Engineer: How does this 75-residue minibinder sit on its target, an archaeal CoA-binding domain-containing protein?

Target: MHGDHAWLSAIRTVHVIGAGLNEDRPANRSFHDMREHGYRMVPVHPRDAGSSILGRPIMPHPWSSGDPEMFVLFLSPQIVLKEVRKWVIASRNIPFLWLQPGAESEEVRELLDSASLDYSAGKCWVTTSKGEGIVCDDPIPSLP

Starting binder: GYFEKFEIDPNVIVYVVEDDNGMYKFQIVVVNGDDDDDYDYYEVPDKDADEDRKNFEEFVRYALREARRILRELR

Structure prediction before any mutation:
Amino acid sequence: MHGDHAWLSAIRTVHVIGAGLNEDRPANRSFHDMREHGYRMVPVHPRDAGSSILGRPIMPHPWSSGDPEMFVLFLSPQIVLKEVRKWVIASRNIPFLWLQPGAESEEVRELLDSASLDYSAGKCWVTTSKGEGIVCDDPIPSLP
Amino acid sequence: GYFEKFEIDPNVIVYVVEDDNGMYKFQIVVVNGDDDDDYDYYEVPDKDADEDRKNFEEFVRYALREARRILRELR
């Protein structure tokens, strides 16, 4: 993989996993930050489904809508492990996985590699998509 | 897809879902406190939807009964 991210310009539909109503959470802020970038964004949040962010209905499940080309994961590593294992066992058609800073761990990378899944780690979805570098100003908080 | 949300206990939500193919399923979400990132969820597909489903309202009643049964077994 090259260091540039030109391939992102070909991505149209993105499911933003973890994007709920709580404005104090990075997923909500990142959803808002990307409002004019051109992705068709679907927010996914198990608790907040039924409400909307920026006119987009929040869906209860990653596969509740459409045929996404990418999932952006705003989930702790423990939750990423639990969810991806369920997806693999259920034989889901898993799209490209963008792990937000704070969603990664050695265990997560090992799981994704062993399942032959395509993913990004160590890079901020927002700043990378905008061409503003890969550093995240708003990482997912660590679980103690 | 279409869904309805049922808050069956203070920290338990059941979503009853119709997918794009007209198949019904339900999901149980258990929320651990106020942390949006600290939850468990379970998806239960309707394995006999074509044989047992009469309409969405009948499936809702089944889903809520089964969700309560499943939650008892998880404890």
């Amino acid at each position: 993989m090259h260091g540039d991210h030109a391939w992102l310009s070909a991505i149209r539909t993105v499911h933003v996993i973890g994007a709920g109503l709580n404005e104090d959470r990075p997923a909500n802020r990142s959803f808002h930050d990307m409002r004019e970038h051109g992705y068709r964004m679907v927010p996914v949040h198990p608790r907040d489904a039924g409400s909307s962010i920026l006119g987009r209905p929040i869906m209860p499940h990653p596969w509740s809508s459409g045929d996404p080309e990418m999932f952006v994961l705003f989930l702790s590593p423990q939750i990423v492990l639990k969810e991806v294992r369920k997806w693999v066992i259920a034989s889901r058609n898993i799209p490209f996985l963008w792990l937000q800073p704070g969603a990664e761990s050695e265990e997560v990378r090992e799981l994704l590699d062993s399942a032959s899944l395509d993913y990004s780690a160590g890079k901020c979805w927002v700043t990378t998509s905008k061409g503003e570098g890969i550093v995240c100003d708003d990482p997912i908080p660590s679980l103690p | 897809g279409y869904f309805e949300k049922f808050e069956i206990d203070p920290n338990v939500i059941v979503y009853v879902v119709e997918d794009d193919n007209g198949m019904y399923k339900f999901q149980i979400v258990v929320v651990n406190g106020d942390d949006d990132d600290d939850y468990d969820y379970y998806e239960v597909p309707d394995k006999d939807a074509d044989e047992d489903r009469k309409n969405f309202e009948e499936f809702v009643r089944y889903a809520l009964r089964e969700a309560r049964r499943i939650l008892r077994e998880l404890r």

Analyst: Its three strands lie across the target loops bearing Pro46, Arg47, Ala49, Pro60 and His61. An acidic binder loop reaches toward the target's Arg25, Arg47 and Lys82. All structures and outcomes here are computed, with each effect read from a comparison of predicted interfaces rather than measured.

Engineer: With that as the baseline, what does V31L do, just past the third strand?

Analyst: It scores about level with the baseline. The binder's Val31 rests against the target's Arg47, and leucine does the same, so the extra carbon seems to fit without adding much. Valine stays.

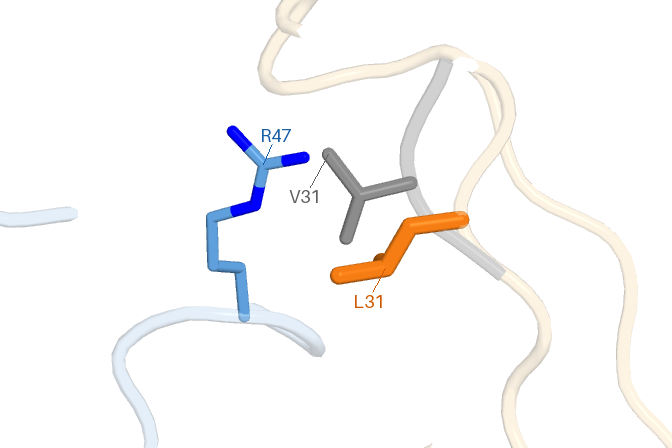
V31L beside the target's Arg47, with the old side chain gray, the new one orange and target residues blue. Each close-up shows one of several predicted models, with close polar atoms joined by dashes; the text counts only contacts that most of the models share.

Engineer: And I13M, on the second strand?

Analyst: That design scores below the baseline. The binder's Ile13 also packs against the target's Arg47, whose long carbon stem offers a nonpolar surface. With methionine the binder cannot be placed reliably. A flexible, unbranched chain may support that surface less well, and isoleucine remains.

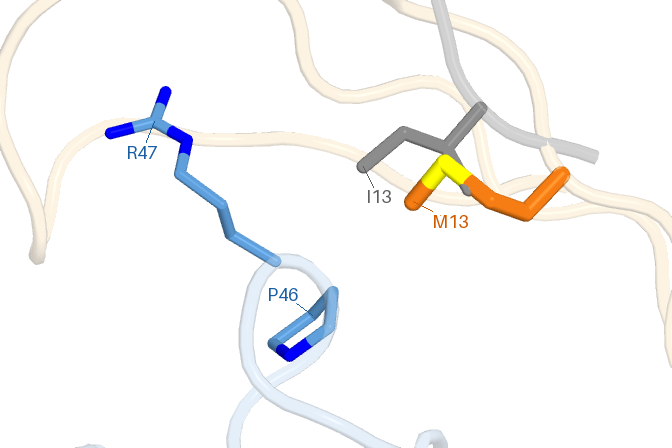
I13M with the target's Pro46 and Arg47.

Engineer: What about V29L, on the third strand?

Analyst: It comes in below the baseline and is dropped. The binder's Val29 sits against the ring of the target's Pro46, whereas the leucine design has an uncertain placement. Valine is compact and suits a strand, so leucine may crowd the proline or disturb the sheet.

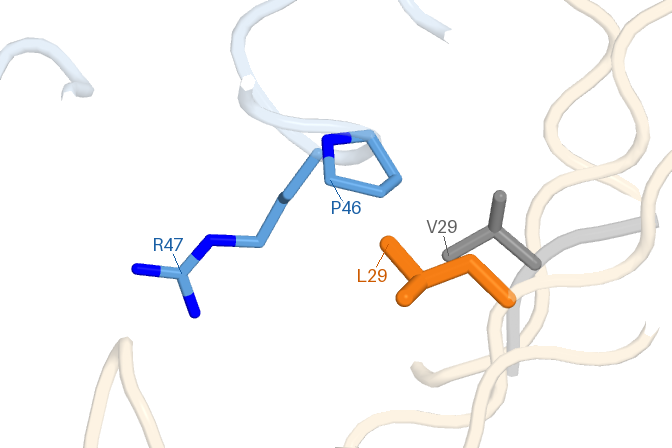
V29L near the target's Pro46 and Arg47.

Engineer: How does Y41S fare, in the long loop?

Analyst: The score is essentially unchanged. The binder's Tyr41 packs against the target's His61 and Glu83, hydrogen-bonds to Glu83, and uses its backbone to bond to Lys86. Serine only grazes Glu83 and Lys86, and the binder's Gln27 loses its packing on His61. The ring appears dispensable despite its contacts, but the change is not adopted.

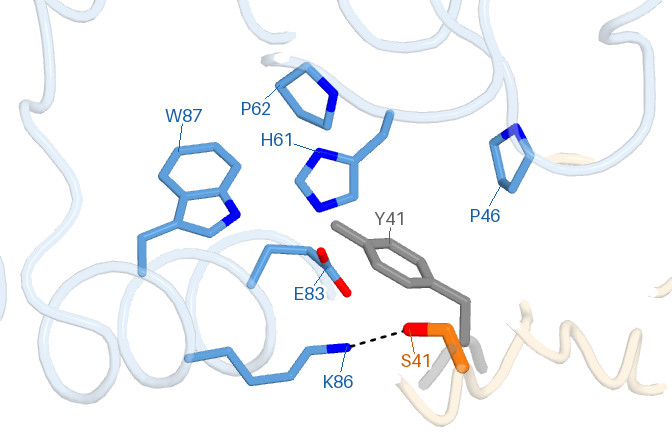
Y41S with the target's His61, Glu83 and Lys86 among the surrounding residues.

Engineer: Suppose several changes come together, as V31L/D36E/Y41D/V44I?

Analyst: This design scores above the baseline and replaces it. On the binder, Asp36 had a salt bridge to the target's Arg47; the longer Glu36 pairs with Arg25 instead and packs against Arg25 and His45, still near the like-charged Asp48. The binder's Asp41 gives up the tyrosine's packing, keeps the backbone bond to the target's Lys86 and adds a salt bridge to it, though it lies close to acidic Glu83.

Leu31 still rests on the target's Arg47, position 44 has no steady contact either way, and the binder's Tyr39 gains packing on the target's Ile79. The new charge pairings may help, but no single change can take the credit.

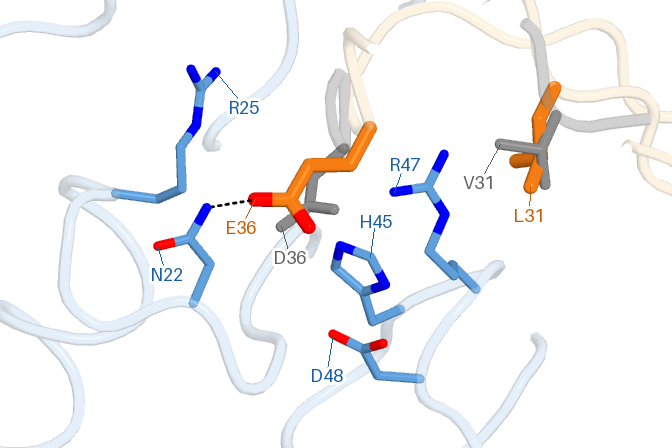
D36E and V31L with the target's Asn22, Arg25, His45, Arg47 and Asp48.

Engineer: From there, what happens with D34Y in the acidic loop?

Analyst: It falls far below the baseline and is discarded. The binder's Asp34 only brushes the target's Arg47, yet tyrosine leaves the complex without a dependable arrangement. So slight a contact doesn't explain the drop; the loop's shape or overall charge may matter.

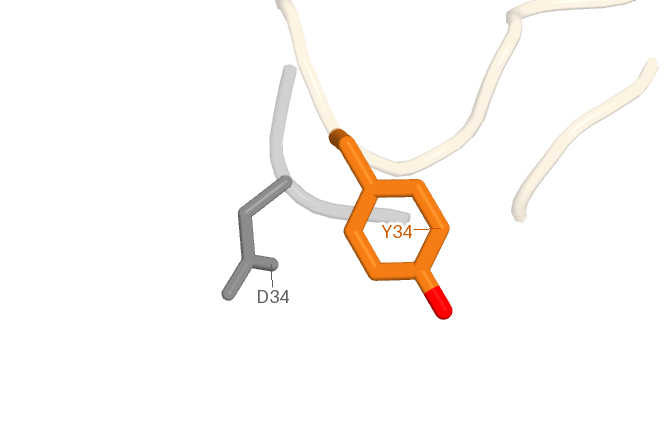
D34Y, with no target residue close enough to be drawn.

Engineer: What does I13V give?

Analyst: A score far below the baseline. Valine keeps isoleucine's branching but is a carbon shorter, and no trustworthy placement emerges to replace Ile13's packing on the target's Arg47. Together with methionine, this suggests that the position needs both isoleucine's reach and its shape, so Ile13 stays.

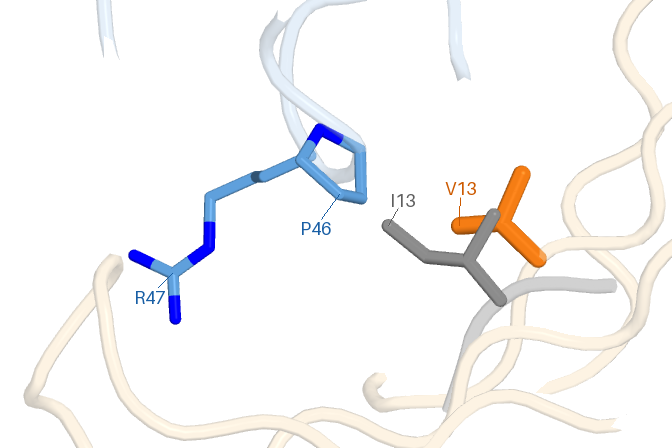
I13V next to the target's Pro46 and Arg47.

Engineer: And E43D, further along the long loop?

Analyst: It scores below the baseline, so glutamate is kept. The binder's Glu43 packs against and hydrogen-bonds to the target's His61, and forms a salt bridge with Arg92. With aspartate the docking is uncertain. It has the same charge but may be too short to serve both partners.

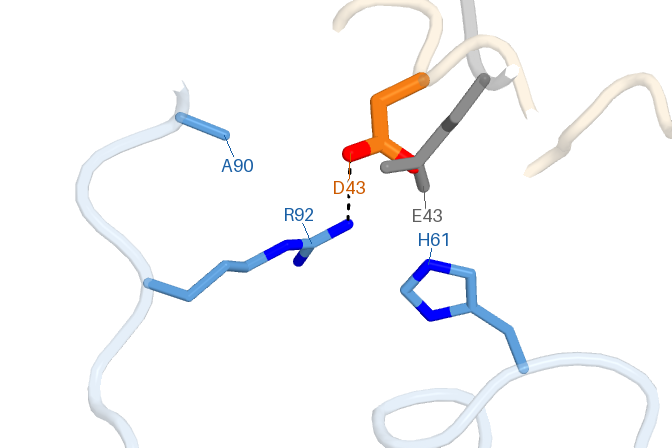
E43D with the target's His61, Ala90 and Arg92.

Engineer: How about D35M?

Analyst: That lands below the baseline and is set aside. The binder's Asp35 lightly touches the target's Arg25 and Leu143, while methionine packs against His45 and Arg47. The added packing perhaps fails to make up for removing a negative charge near these arginines.

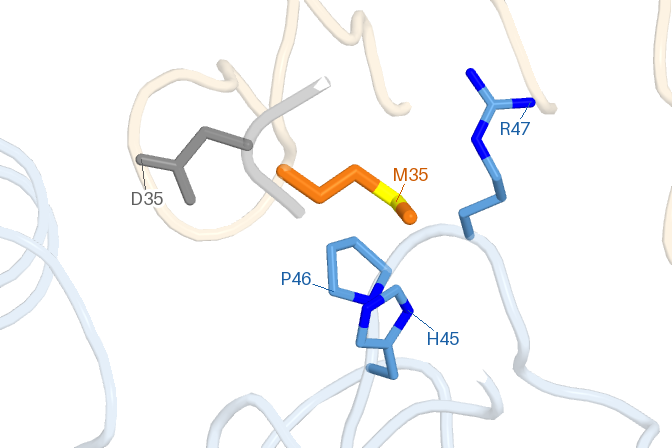
D35M by the target's His45, Pro46 and Arg47, with the old binder laid onto the new pose.

Engineer: What comes of K5R/Y15F/D20H/E36Q?

Analyst: The combination scores far below the baseline, with no reliable binding pose, and none of it is kept. In the baseline, the binder's Lys5 hydrogen-bonds to the backbone of the target's Arg47 and Ala49. Tyr15 bonds to the target's Pro46 backbone, Glu36 pairs with its Arg25, and Asp20 skims its Gly66. Phenylalanine lacks the hydroxyl, glutamine and histidine remove negative charges, and arginine reshapes a hydrogen-bond donor. Their shares in the loss can't be separated.

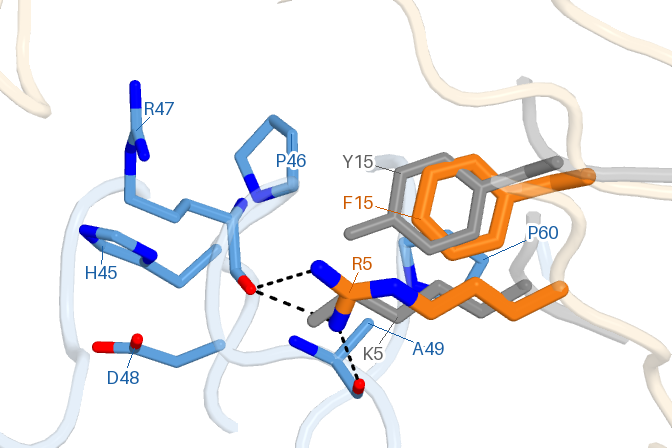
Y15F and K5R around the target's Pro46, Arg47, Ala49 and Pro60.

Engineer: On the third strand again, what does Q27I do?

Analyst: It drops far below the baseline. The binder's Gln27 here hydrogen-bonds to the backbone of the target's Pro60, and the isoleucine design cannot be positioned with confidence. Isoleucine can't make that bond, and branching so near the backbone may stop it from offering useful packing in exchange. Glutamine stays.

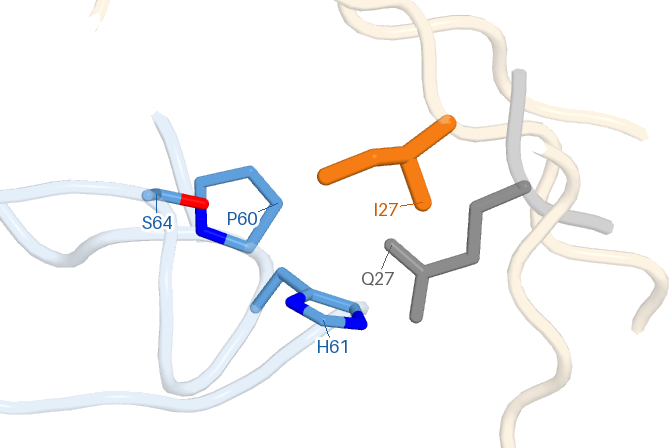
Q27I facing the target's Pro60, His61 and Ser64.

Engineer: And D37Q, in the acidic loop?

Analyst: The score is far below the baseline, and aspartate remains. The binder's Asp37 forms a salt bridge with the target's Arg25, which neutral glutamine cannot reproduce. The lost attraction is a plausible cause, although the new pose is too uncertain to confirm it.

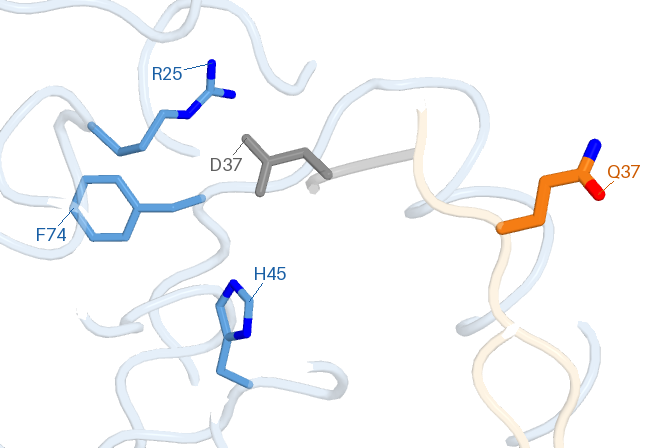
D37Q near the target's Arg25, His45 and Phe74, with the variant laid onto the earlier design's pose.

Engineer: What about Q27M?

Analyst: It scores far above the baseline and takes its place. The binder trades glutamine's hydrogen bond to the target's Pro60 backbone for methionine packing against both Pro60 and His61. Since isoleucine fares poorly here, being nonpolar is not enough. A long, unbranched chain probably has the reach and flexibility to settle against both rings.

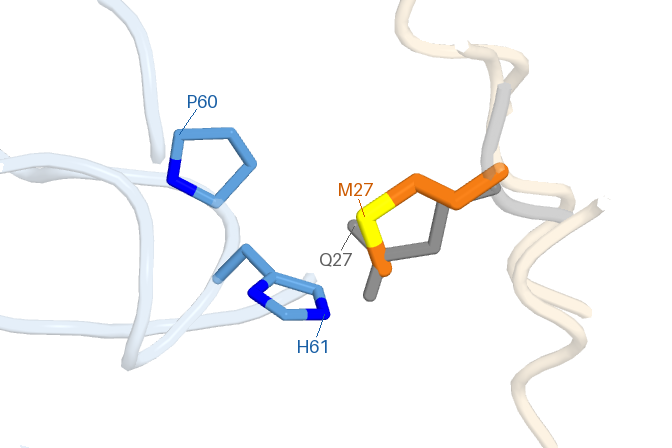
Q27M with the target's Pro60 and His61.

Engineer: How does K5Y/K25N/D35E/E36D compare?

Analyst: It sits far below the baseline and is not carried forward. In this baseline, the binder's Glu36 hydrogen-bonds to the target's Asn22 and forms salt bridges with Arg25 and Arg47, while Asp35 also pairs with Arg25. Swapping the two acids preserves charge but alters reach. Tyrosine removes the amine that Lys5 offers the target backbone, and asparagine removes the positive charge of the binder's Lys25 near the target's Arg92. Any relief from that repulsion doesn't rescue the design, whose placement is unresolved, and no one change can be blamed.

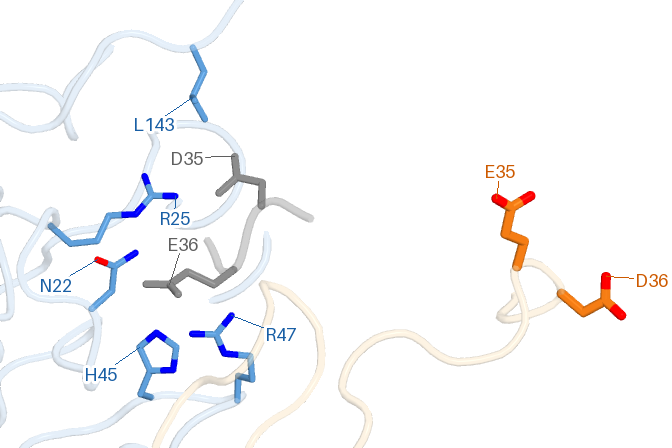
E36D and D35E near the target's Asn22, Arg25, His45 and Arg47, with the variant laid onto the earlier design's pose.

Engineer: And M27F/D35V/E36R/D37M?

Analyst: This one scores far below the baseline, which stands. The binder's Asp35, Glu36 and Asp37 all pair with the target's Arg25; the design removes those acids and introduces a positive charge. It also puts a rigid ring where Met27 fits against the target's Pro60 and His61. No credible pose results, and either electrostatics or crowding could be responsible.

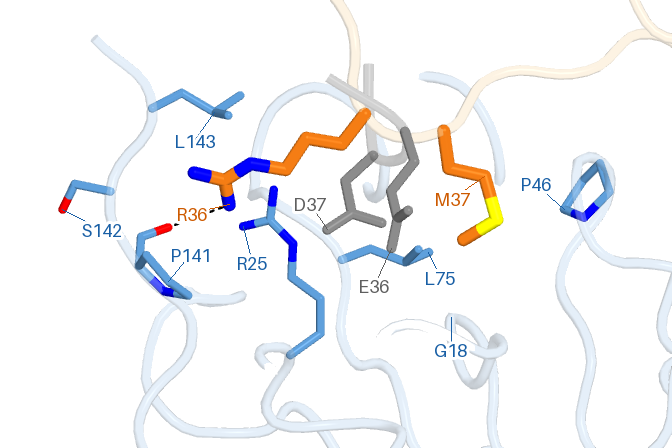
E36R and D37M with target residues including Arg25, Pro46, Leu75 and Leu143.

Engineer: What does Y15K do, on the second strand?

Analyst: It puts the design far below the baseline. The binder's Tyr15 packs against the target's Pro46, Ala49 and Pro60 and hydrogen-bonds to the backbone of Pro46 and Arg47. With lysine, the binder's position is in doubt. Lysine can donate hydrogen bonds but probably cannot replace a flat ring among these nonpolar residues, so tyrosine stays.

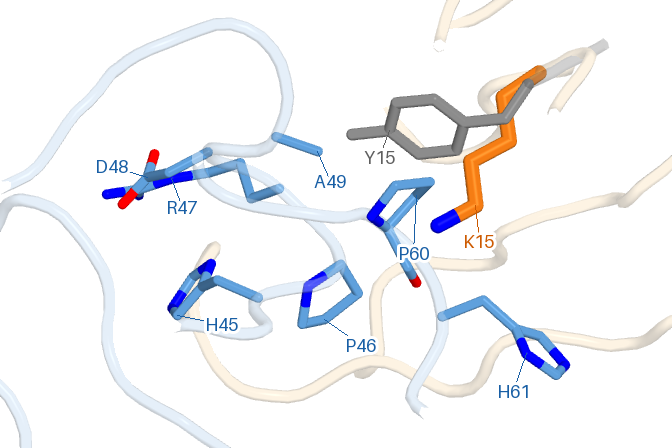
Y15K among the target's Pro46, Arg47, Ala49 and Pro60, with the variant laid onto the earlier design's pose.

Engineer: And K5R by itself, on the first strand?

Analyst: Far below the baseline is where it scores, and lysine is retained. Arginine keeps the bonds to the backbone of the target's Arg47 and Ala49, and the binder's Asp20 gains one to the target's Gly66 backbone. However, the target's Arg47 loses both its packing with Ile13 and its salt bridge with Glu36. The bulkier arginine head may disturb how Arg47 is held.

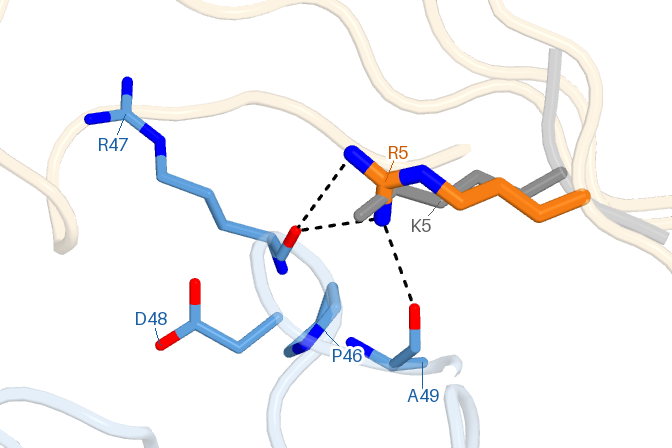
K5R with the target's Pro46, Arg47, Asp48 and Ala49.

Engineer: What happens with V30F, on the third strand?

Analyst: It scores above the baseline and is kept. Neither valine nor phenylalanine makes steady contact with the target, but the pose shifts. The binder's Asp35 moves its salt bridge from the target's Arg25 to Arg47. Glu36 loses its packing and salt bridge with Arg25, and the binder's Asp38 takes over both. The ring probably acts indirectly, through the binder's own packing.

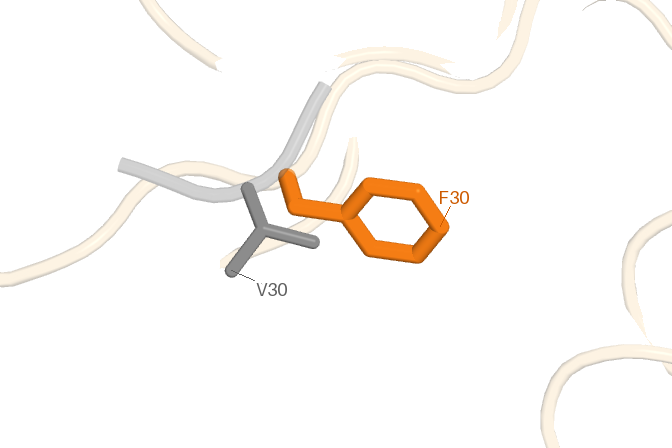
V30F, with no target residue near enough to be drawn.

Engineer: Which design is best overall?

Analyst: That last one, which carries Q27M/V30F/V31L/D36E/Y41D/V44I. It scores far above the start and has a confidently predicted interface.

Final binder: GYFEKFEIDPNVIVYVVEDDNGMYKFMIVFLNGDDEDDYDDYEIPDKDADEDRKNFEEFVRYALREARRILRELR

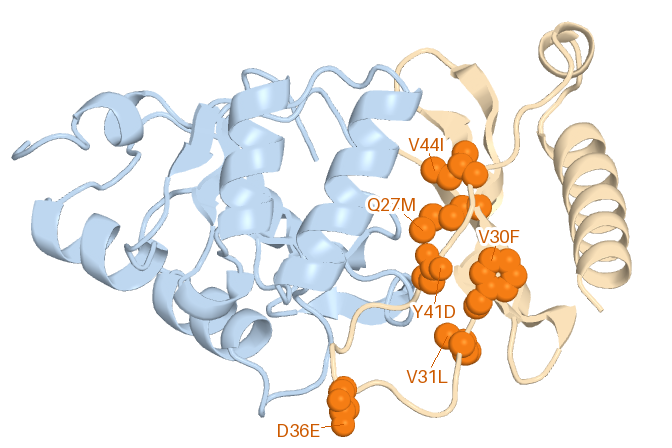
The whole final complex, with the target pale blue, the binder pale orange and the side chains that differ from the start as orange spheres.

Engineer: So what does this target want from a binder?

Analyst: The predictions favor closely fitted strand residues. The binder's Tyr15 supplies a ring and hydroxyl at the target's Pro46 and Arg47, Lys5 bonds to the nearby backbone, Ile13 supports Arg47, and compact Val29 meets Pro46. Flexible Met27 covers the target's Pro60 and His61, with Phe3, never varied, also on Pro60. Phe30 seems to help without a steady contact of its own.

They also favor an acidic loop, though its pairings move with the pose. In the final model, the binder's Asp35 and Asp40 pair with the target's Arg47, Asp38 with Arg25, and Asp41 with Lys82 and Lys86. The binder's Tyr39 packs around the target's Leu75 and Ile79, and Tyr42 against His61 and Glu83, though neither is tested by a change.

Positions 31 and 41 look tolerant. The predictions argue against removing the acids at 34, 35 and 37, shortening Glu43 in the earlier pose, placing isoleucine at 27 or lysine at 15, and even seemingly conservative swaps at 5, 13 and 29.